# Shaping a nanobody against E2/UBC family protein E

The target is bacterial E2/UBC family protein E: MEIIDKQFAALQQHFPLARRTPMSNGAVLVEIPEFDLPEGWSIAKGTVIFLLPPGYPSAQPDCFWLEPGPVRLVDGGAPTASNDANPVPGGEPRGTWFSWHLQSWNPNRDNMLTYVNVIAQRLNPAR

The starting nanobody, numbered sequentially along its chain: QVQLQESGGGLVQPGGSLRLSCAASGRGFSRHATGWFRQAPGKGREFVASISASGGSTDYTDSVKGRFTISRDNAKNTMYLQMNNLKPEDTATYYCARTIFRLPYTDIEFYHHWGQGTQVTVSS

The two are predicted to dock like this:
């Protein structure tokens, strides 16, 4: 709890509209509205959504959603390793889900901003 | 399409000055931190200076403190690097870069868009 509070405050320094929602299974839903996207995506900005799993930061975040869906490339093609049907746990699909995985995670060094940078690297450029 | 274009490089004698400009196209310049990196022949790209989206926070590598000044003009979508008292060791290709974050980072992996570079050569 205390580490999540500190990391979320740091996240809000970069993204003031970010919000978090604790879930009944011990996960925390994190939402970042107004996330700017490069050209090449069907939307100019969206809401990035990801989960802090139960046991975070020892357990690492994985995959993310981007609203509003369906998110496409400007040529109409679907993004790599994505689909529009995967729900947020306990809910409905929140736009387009991206299957994007960390290659390494050090819970003593890495944080929410580290993971948001992984998301940013996926989204820049559009593919 | 986000594009960054550097200008202002050239050949200068030691002790001289240059002002680099980085013109950004596309959207969102004023919402993102930006920075300058440089790469000397045979070396990796290294951090030089960074500036927050608002311009209110800056950072510099130690070897340029007091000599280089980063600034930005959000109305013109342009970032600048004023380089004074140039030394031969400042010779490098200078790249402007942009992160999706509002506050600056020194670590290269946090920068997502890059210019093509401008050459600065300090030689007598």
């Amino acid at each position: 709890m205390e580490i999540i509070d500190k990391q979320f405050a740091a996240l809000q320094q970069h993204f003031p509209l970010a919000r978090r929602t604790p879930m009944s299974n011990g996960a925390v839903l994190v939402e970042i509205p107004e996330f700017d996207l490069p050209e090449g995506w069907s939307i100019a900005k969206g809401t990035v959504i990801f989960l802090l799993p139960p046991g975070y930061p020892s357990a690492q975040p994985d995959c993310f959603w981007l609203e509003p869906g369906p998110v496409r490339l400007v040529d109409g093609g679907a993004p790599t390793a994505s689909n529009d049907a995967n729900p947020v746990p306990g809910g409905e699909p929140r736009g387009t889900w991206f299957s994007w995985h960390l290659q390494s995670w050090n819970p003593n060094r890495d944080n929410m901003l580290t993971y948001v940078n992984v998301i940013a690297q996926r989204l820049n450029p559009a593919r | 399409q986000v594009q960054l274009q550097e200008s202002g490089g050239g050949l200068v004698q030691p002790g001289g000055s240059l002002r680099l400009s980085c013109a950004a196209s596309g959207r969102g310049f004023s919402r993102h931190a930006t920075g300058w990196f440089r790469q000397a022949p045979g070396k990796g790209r290294e951090f030089v200076a960074s500036i927050s989206a608002s311009g209110g926070s800056t950072d510099y590598t130690d070897s340029v403190k007091g000599r280089f000044t980063i600034s930005r003009d959000n109305a013109k979508n342009t970032m600048y690097l004023q380089m004074n008292n140039l030394k031969p060791e400042d010779t490098a290709t200078y790249y402007c870069a942009r992160t999706i974050f509002r506050l600056p980072y020194t670590d290269i992996e946090f920068y997502h868009h890059w210019g093509q570079g401008t050459q600065v050569t300090v030689s007598s």

All structures and binding effects described here are computed predictions, not measurements.

## The CDR3 loop

Step 1. Imagine a binder that differs from the start only by p.Ile108Val. How would its affinity compare?

Prediction: Comparable affinity, so the starting design stays. Neither isoleucine nor valine makes a lasting contact with the target from this CDR3 position, which probably explains why losing a methyl group matters so little.

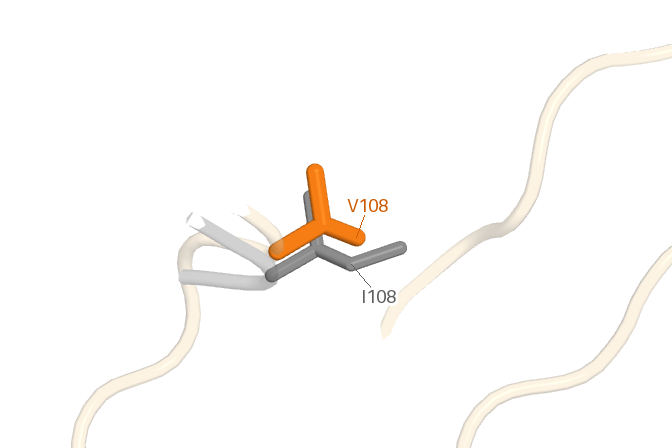
Close-up of p.Ile108Val, with the old side chain gray and the new one orange; target residues, blue in other close-ups, are too distant to be drawn. Throughout, dashed lines are the polar contacts of just the one model drawn; only those that persist from model to model count as bonds in the text.

Step 2. Consider p.Ile100Pro with p.Leu103Val. Does the pair raise, lower or preserve binding?

Prediction: It lowers binding sharply and is dropped. Binder Ile100 normally rests against target Phe15, Phe35 and Ala120, while binder Leu103 meets target Gln13 and His14 and hydrogen-bonds to the latter through its backbone. The variant cannot be placed reliably on the target. Proline may distort the loop, but either mutation could be responsible.

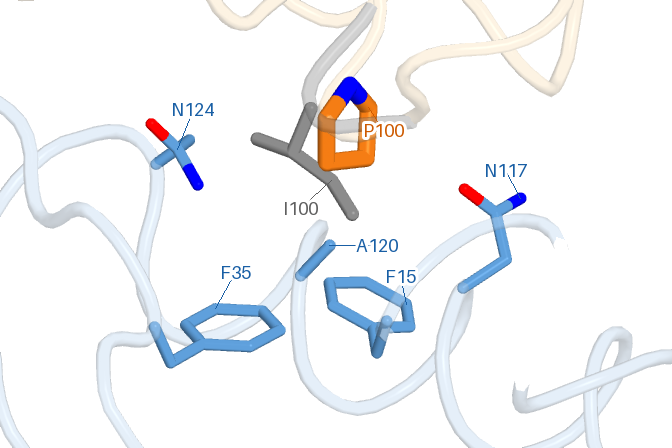
The p.Ile100Pro mutation, laid onto the earlier pose, with target Phe15, Phe35 and Ala120.

Step 3. How would you characterise the binding outcome of p.Ile100Val with p.Glu109Ser?

Prediction: Improved binding, making this the best design so far. Binder Val100 keeps target Phe35 and Ala120 but no longer reaches Phe15. Binder Ser109 makes the same backbone hydrogen bonds to target Asn117 and Gln121 as glutamate, since these need no particular side chain. The contacts do not explain the gain, and both mutations go forward together.

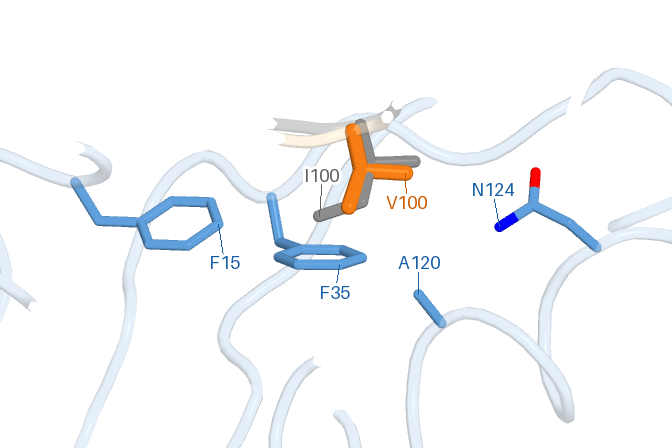
The p.Ile100Val mutation beside target Phe15, Phe35, Ala120 and Asn124.

## CDR3 against the target's helices

Step 4. Should you prioritize p.Thr99Ser with p.Phe101Ser when choosing binders to make?

Prediction: No, binding falls steeply. Binder Thr99 has no stable target contact, but Phe101 nestles among target His14, Phe15, Leu113, Val116 and Asn117. With both changed, no dependable pose emerges. A likely reason is that small, polar serine cannot cover this largely hydrophobic patch.

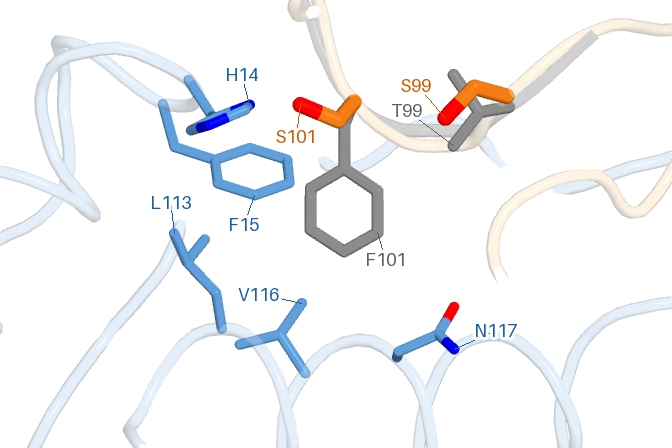
The p.Phe101Ser and p.Thr99Ser mutations, laid onto the earlier pose, near target His14, Phe15 and Leu113.

Step 5. Would p.His112Ile help or hurt the interaction?

Prediction: Neither, really, and the step 3 design stays. Binder His112 hydrogen-bonds to target Asn117 and touches Ala120 and Asn124, whereas isoleucine keeps only Asn124. Hydrogen bonds from binder Ser109 to target Gln121 and from binder His113 to target Asn124 also vanish. A new one, from binder Arg102 to the backbone of target Gln13, may partly compensate.

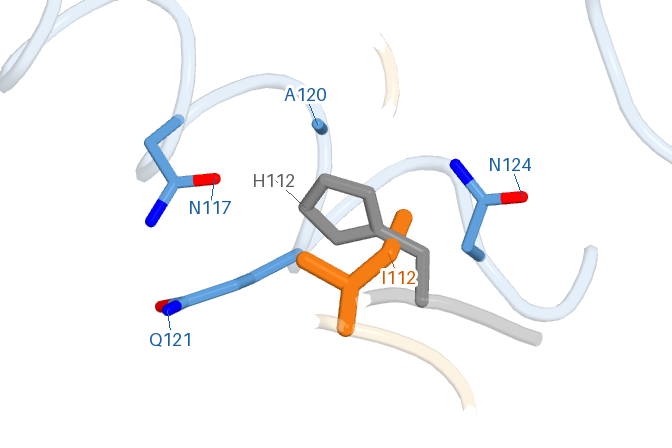
The p.His112Ile mutation with target Asn117, Ala120, Gln121 and Asn124.

Step 6. Picture the best design so far with p.Thr34Ile and p.Phe101Ser. How would its affinity compare?

Prediction: Much lower affinity, so neither is kept. Binder Thr34, in CDR1, does not steadily engage the target, while serine at 101 again removes the ring from the patch around target Phe15. The variant has no convincing placement. As the mutation shared with step 4, p.Phe101Ser is the main suspect, though neither step isolates it.

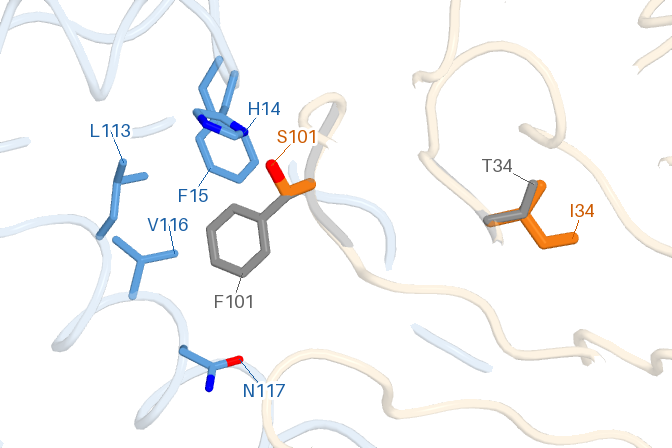
The p.Phe101Ser and p.Thr34Ile mutations, laid onto the earlier pose, near target Phe15, Leu113 and Val116.

Step 7. Take p.Phe101His alone. Does it raise, lower or preserve binding?

Prediction: It lowers binding greatly, and Phe101 stays. The fit against target Phe15, Leu113 and Val116 gives way to an uncertain pose. Histidine is aromatic but smaller and more polar, suggesting that this patch needs hydrophobic bulk and that a ring alone is insufficient.

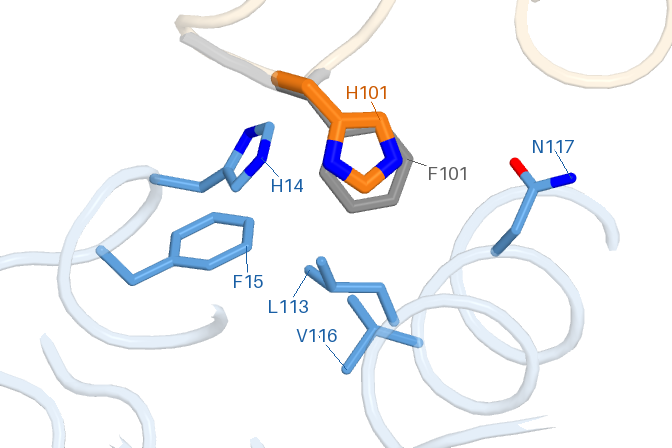
The p.Phe101His mutation, laid onto the earlier pose, among target His14, Phe15, Leu113 and Val116.

## CDR1 alongside CDR3

Step 8. What binding outcome would you expect from p.Arg31Asn with p.Val100Phe?

Prediction: Severely impaired binding, so the pair is discarded. Binder Arg31 forms a salt bridge with target Asp36, while neutral asparagine only grazes that residue and target Lys45. Binder Phe100 adds target Pro38 and Asn124 to valine's contacts, but binder Ser109 loses its bond to target Gln121. Lost charge pairing or crowding by the ring could outweigh the extra packing.

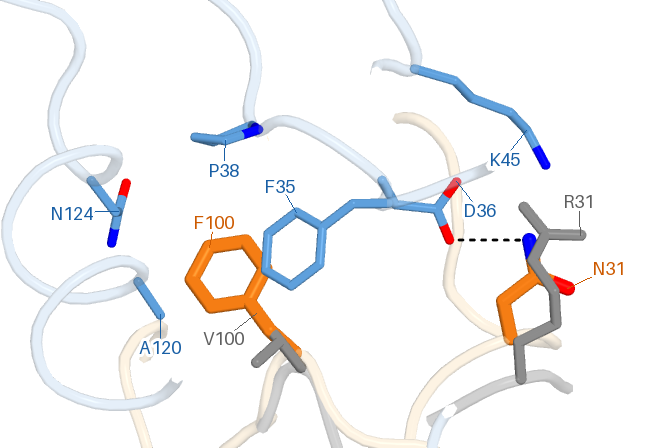
The p.Val100Phe and p.Arg31Asn mutations with target Phe35, Asp36, Pro38 and Lys45.

Step 9. Does a binder with p.His32Lys and p.Tyr105Ile deserve priority?

Prediction: Yes, binding rises, and this becomes the best design so far. Binder Lys32 lies against target Asp36 without histidine's hydrogen bond, though its positive charge plausibly suits the acidic neighbour. Binder Ile105 touches target His14, just as tyrosine does.

Elsewhere, binder Arg102 gains a bond to the backbone of target Gln13, and binder Phe110 reaches target Leu113. Binder Ser109 loses its bond to target Gln121, while target Asn124 loses its hydrogen bond with binder His113 and its packing with binder His112. Neither mutation can be credited separately.

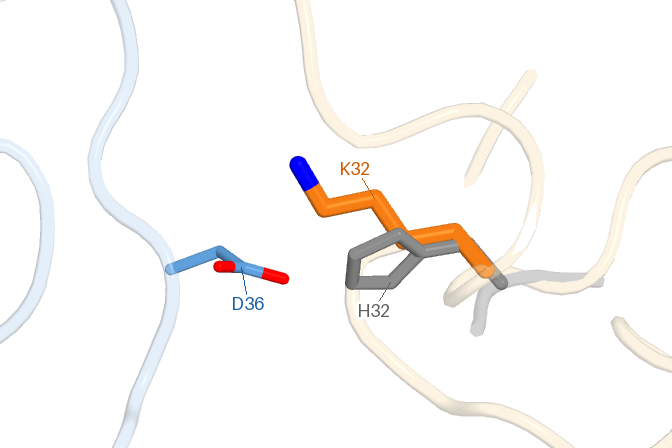
The p.His32Lys mutation beside target Asp36.

## The surface around target His14 and Asn117

Step 10. Would p.Phe101Leu with p.Phe110Tyr help or hurt?

Prediction: They hurt, and are left behind. Binder Leu101 retains target His14 and Phe15 but loses Leu113, Val116 and Asn117, and binder Ile105 slips off target His14. Binder Tyr110 keeps its packing and adds hydrogen bonds to the backbone of target Leu113 and Thr114, apparently too little to offset the losses.

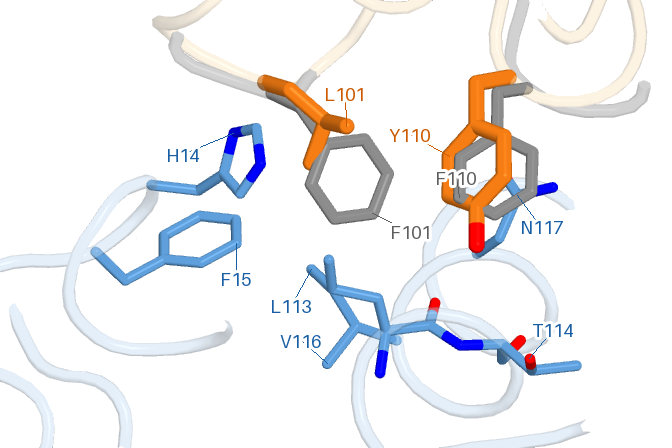
The p.Phe101Leu and p.Phe110Tyr mutations with target His14, Phe15, Leu113 and Thr114.

Step 11. Suppose the only change is p.Leu103Pro. How would affinity compare?

Prediction: Far lower affinity, so Leu103 remains. Leucine leans on target Gln13 and His14, with a backbone hydrogen bond to His14, whereas the proline variant finds no trustworthy pose. Proline lacks an amide hydrogen and restricts the backbone, so it may disrupt both that bond and the loop's shape.

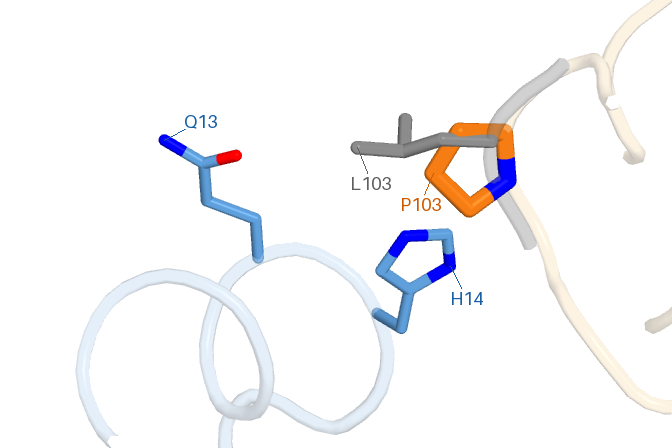
The p.Leu103Pro mutation beside target Gln13 and His14.

Step 12. Consider p.Phe101Val. Is binding raised, lowered or preserved?

Prediction: Lowered, and the mutation is not kept. Like leucine, valine holds target His14 and Phe15 but misses Leu113, Val116 and Asn117. It fares less badly than histidine, albeit in a different background, which suggests that hydrophobicity preserves part of the fit while phenylalanine's reach completes it.

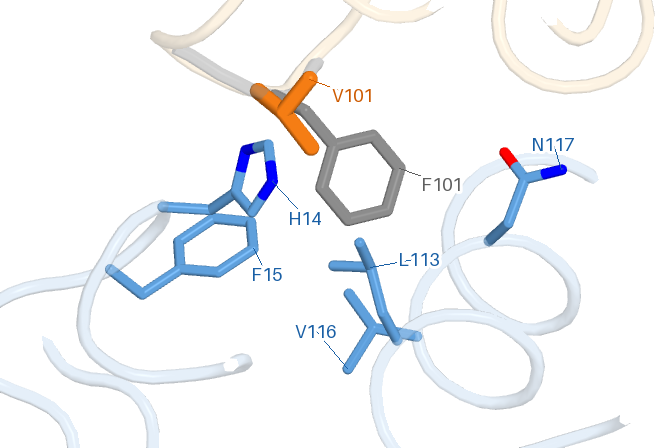
The p.Phe101Val mutation with target His14, Phe15, Leu113, Val116 and Asn117.

Step 13. How would you characterise p.His112Ile when it is made on the step 9 design?

Prediction: Improved binding, giving a new best design so far. Binder residue 112 gives up its hydrogen bond to target Asn117 and its contact with Gln121, keeps Ala120 and gains Asn124. Binder Phe110 also picks up target Thr114.

The same mutation is neutral in step 5. Here isoleucine stays against the nonpolar target Ala120, and the neighbouring hydrogen bonds lost in that step are already absent, so the swap may cost less.

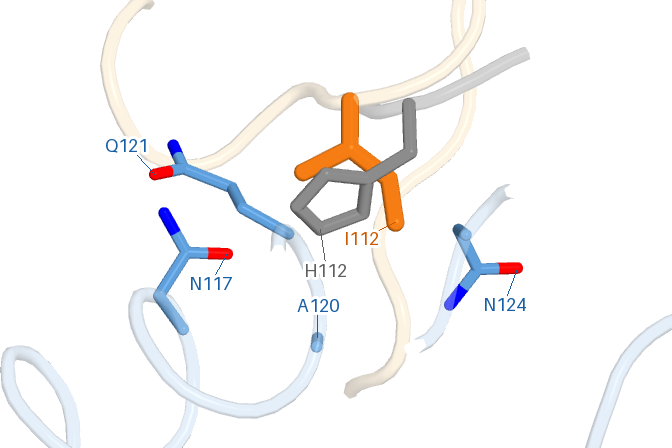
The p.His112Ile mutation near target Asn117, Ala120, Gln121 and Asn124.

Step 14. Should you prioritize p.Arg31Trp with p.Phe101Tyr?

Prediction: No, binding falls heavily. Binder Trp31 forfeits the salt bridge to target Asp36 and finds no stable replacement. Binder Tyr101 keeps target His14 and Phe15 and hydrogen-bonds to Asn117, but leaves Leu113 and Val116. The pose shifts, pairing binder Arg98 with target Asp36 and taking binder Arg27 off target Leu37, Pro38 and Glu39. The lost charge, the added hydroxyl or both could be responsible.

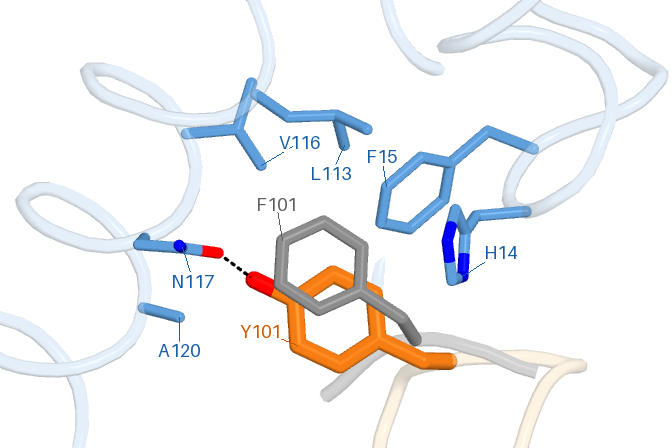
The p.Phe101Tyr mutation among target His14, Phe15, Leu113, Val116 and Asn117.

Step 15. Would p.Ser109Lys with p.Phe110Ile help or hurt the interaction?

Prediction: They hurt badly and are set aside. Binder Lys109 keeps the backbone bond to target Asn117 but brings a positive charge near target Arg109. Binder Ile110 retains target Asn117 while losing Leu113 and Thr114. Binder Arg102 also leaves target Pro16, and binder Ile112 leaves target Ala120. Repulsion and thinner packing may both contribute.

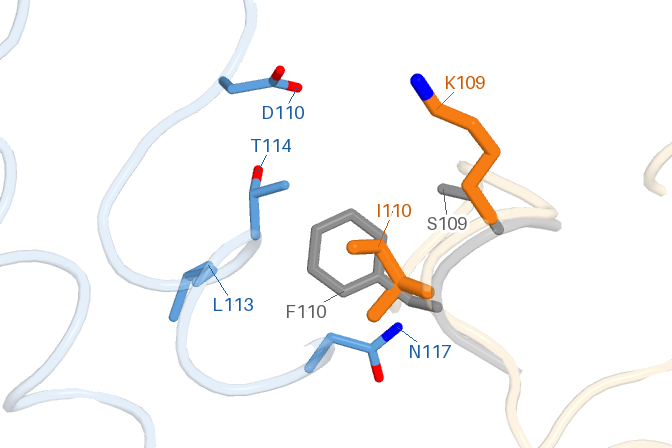
The p.Phe110Ile and p.Ser109Lys mutations with target Asp110, Leu113, Thr114 and Asn117.

## The whole interface

The best design overall comes from step 13 and is predicted to bind far better than the start. It carries p.His32Lys, p.Ile100Val, p.Tyr105Ile, p.Glu109Ser and p.His112Ile.

Its sequence: QVQLQESGGGLVQPGGSLRLSCAASGRGFSRKATGWFRQAPGKGREFVASISASGGSTDYTDSVKGRFTISRDNAKNTMYLQMNNLKPEDTATYYCARTVFRLPITDISFYIHWGQGTQVTVSS

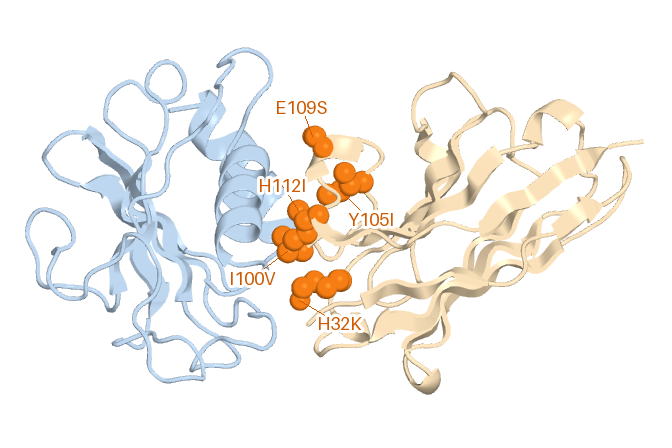
The final complex, with the target pale blue, the binder pale orange and side chains that differ from the start as orange spheres.

The predictions favor a binder anchored by CDR3. Its Phe101 spans the patch formed by target His14, Phe15, Leu113, Val116 and Asn117, and every variant replacing it fares worse. Around that anchor, they favor leucine at binder position 103, an aromatic ring at 110 and, in the final background, isoleucine at 112. Compact Val100, small Ser109 and aliphatic Ile105 also suit the binder, although each arrives as part of a pair.

In CDR1, the predictions favor positive side chains at 31 and 32, both of which form salt bridges with target Asp36 in the final model. They argue against smaller or more polar residues at binder position 101 and proline at 103. On the weaker evidence of paired mutations, they also discourage proline or a bulky ring at 100, a positive charge at 109 and the loss of arginine at 31.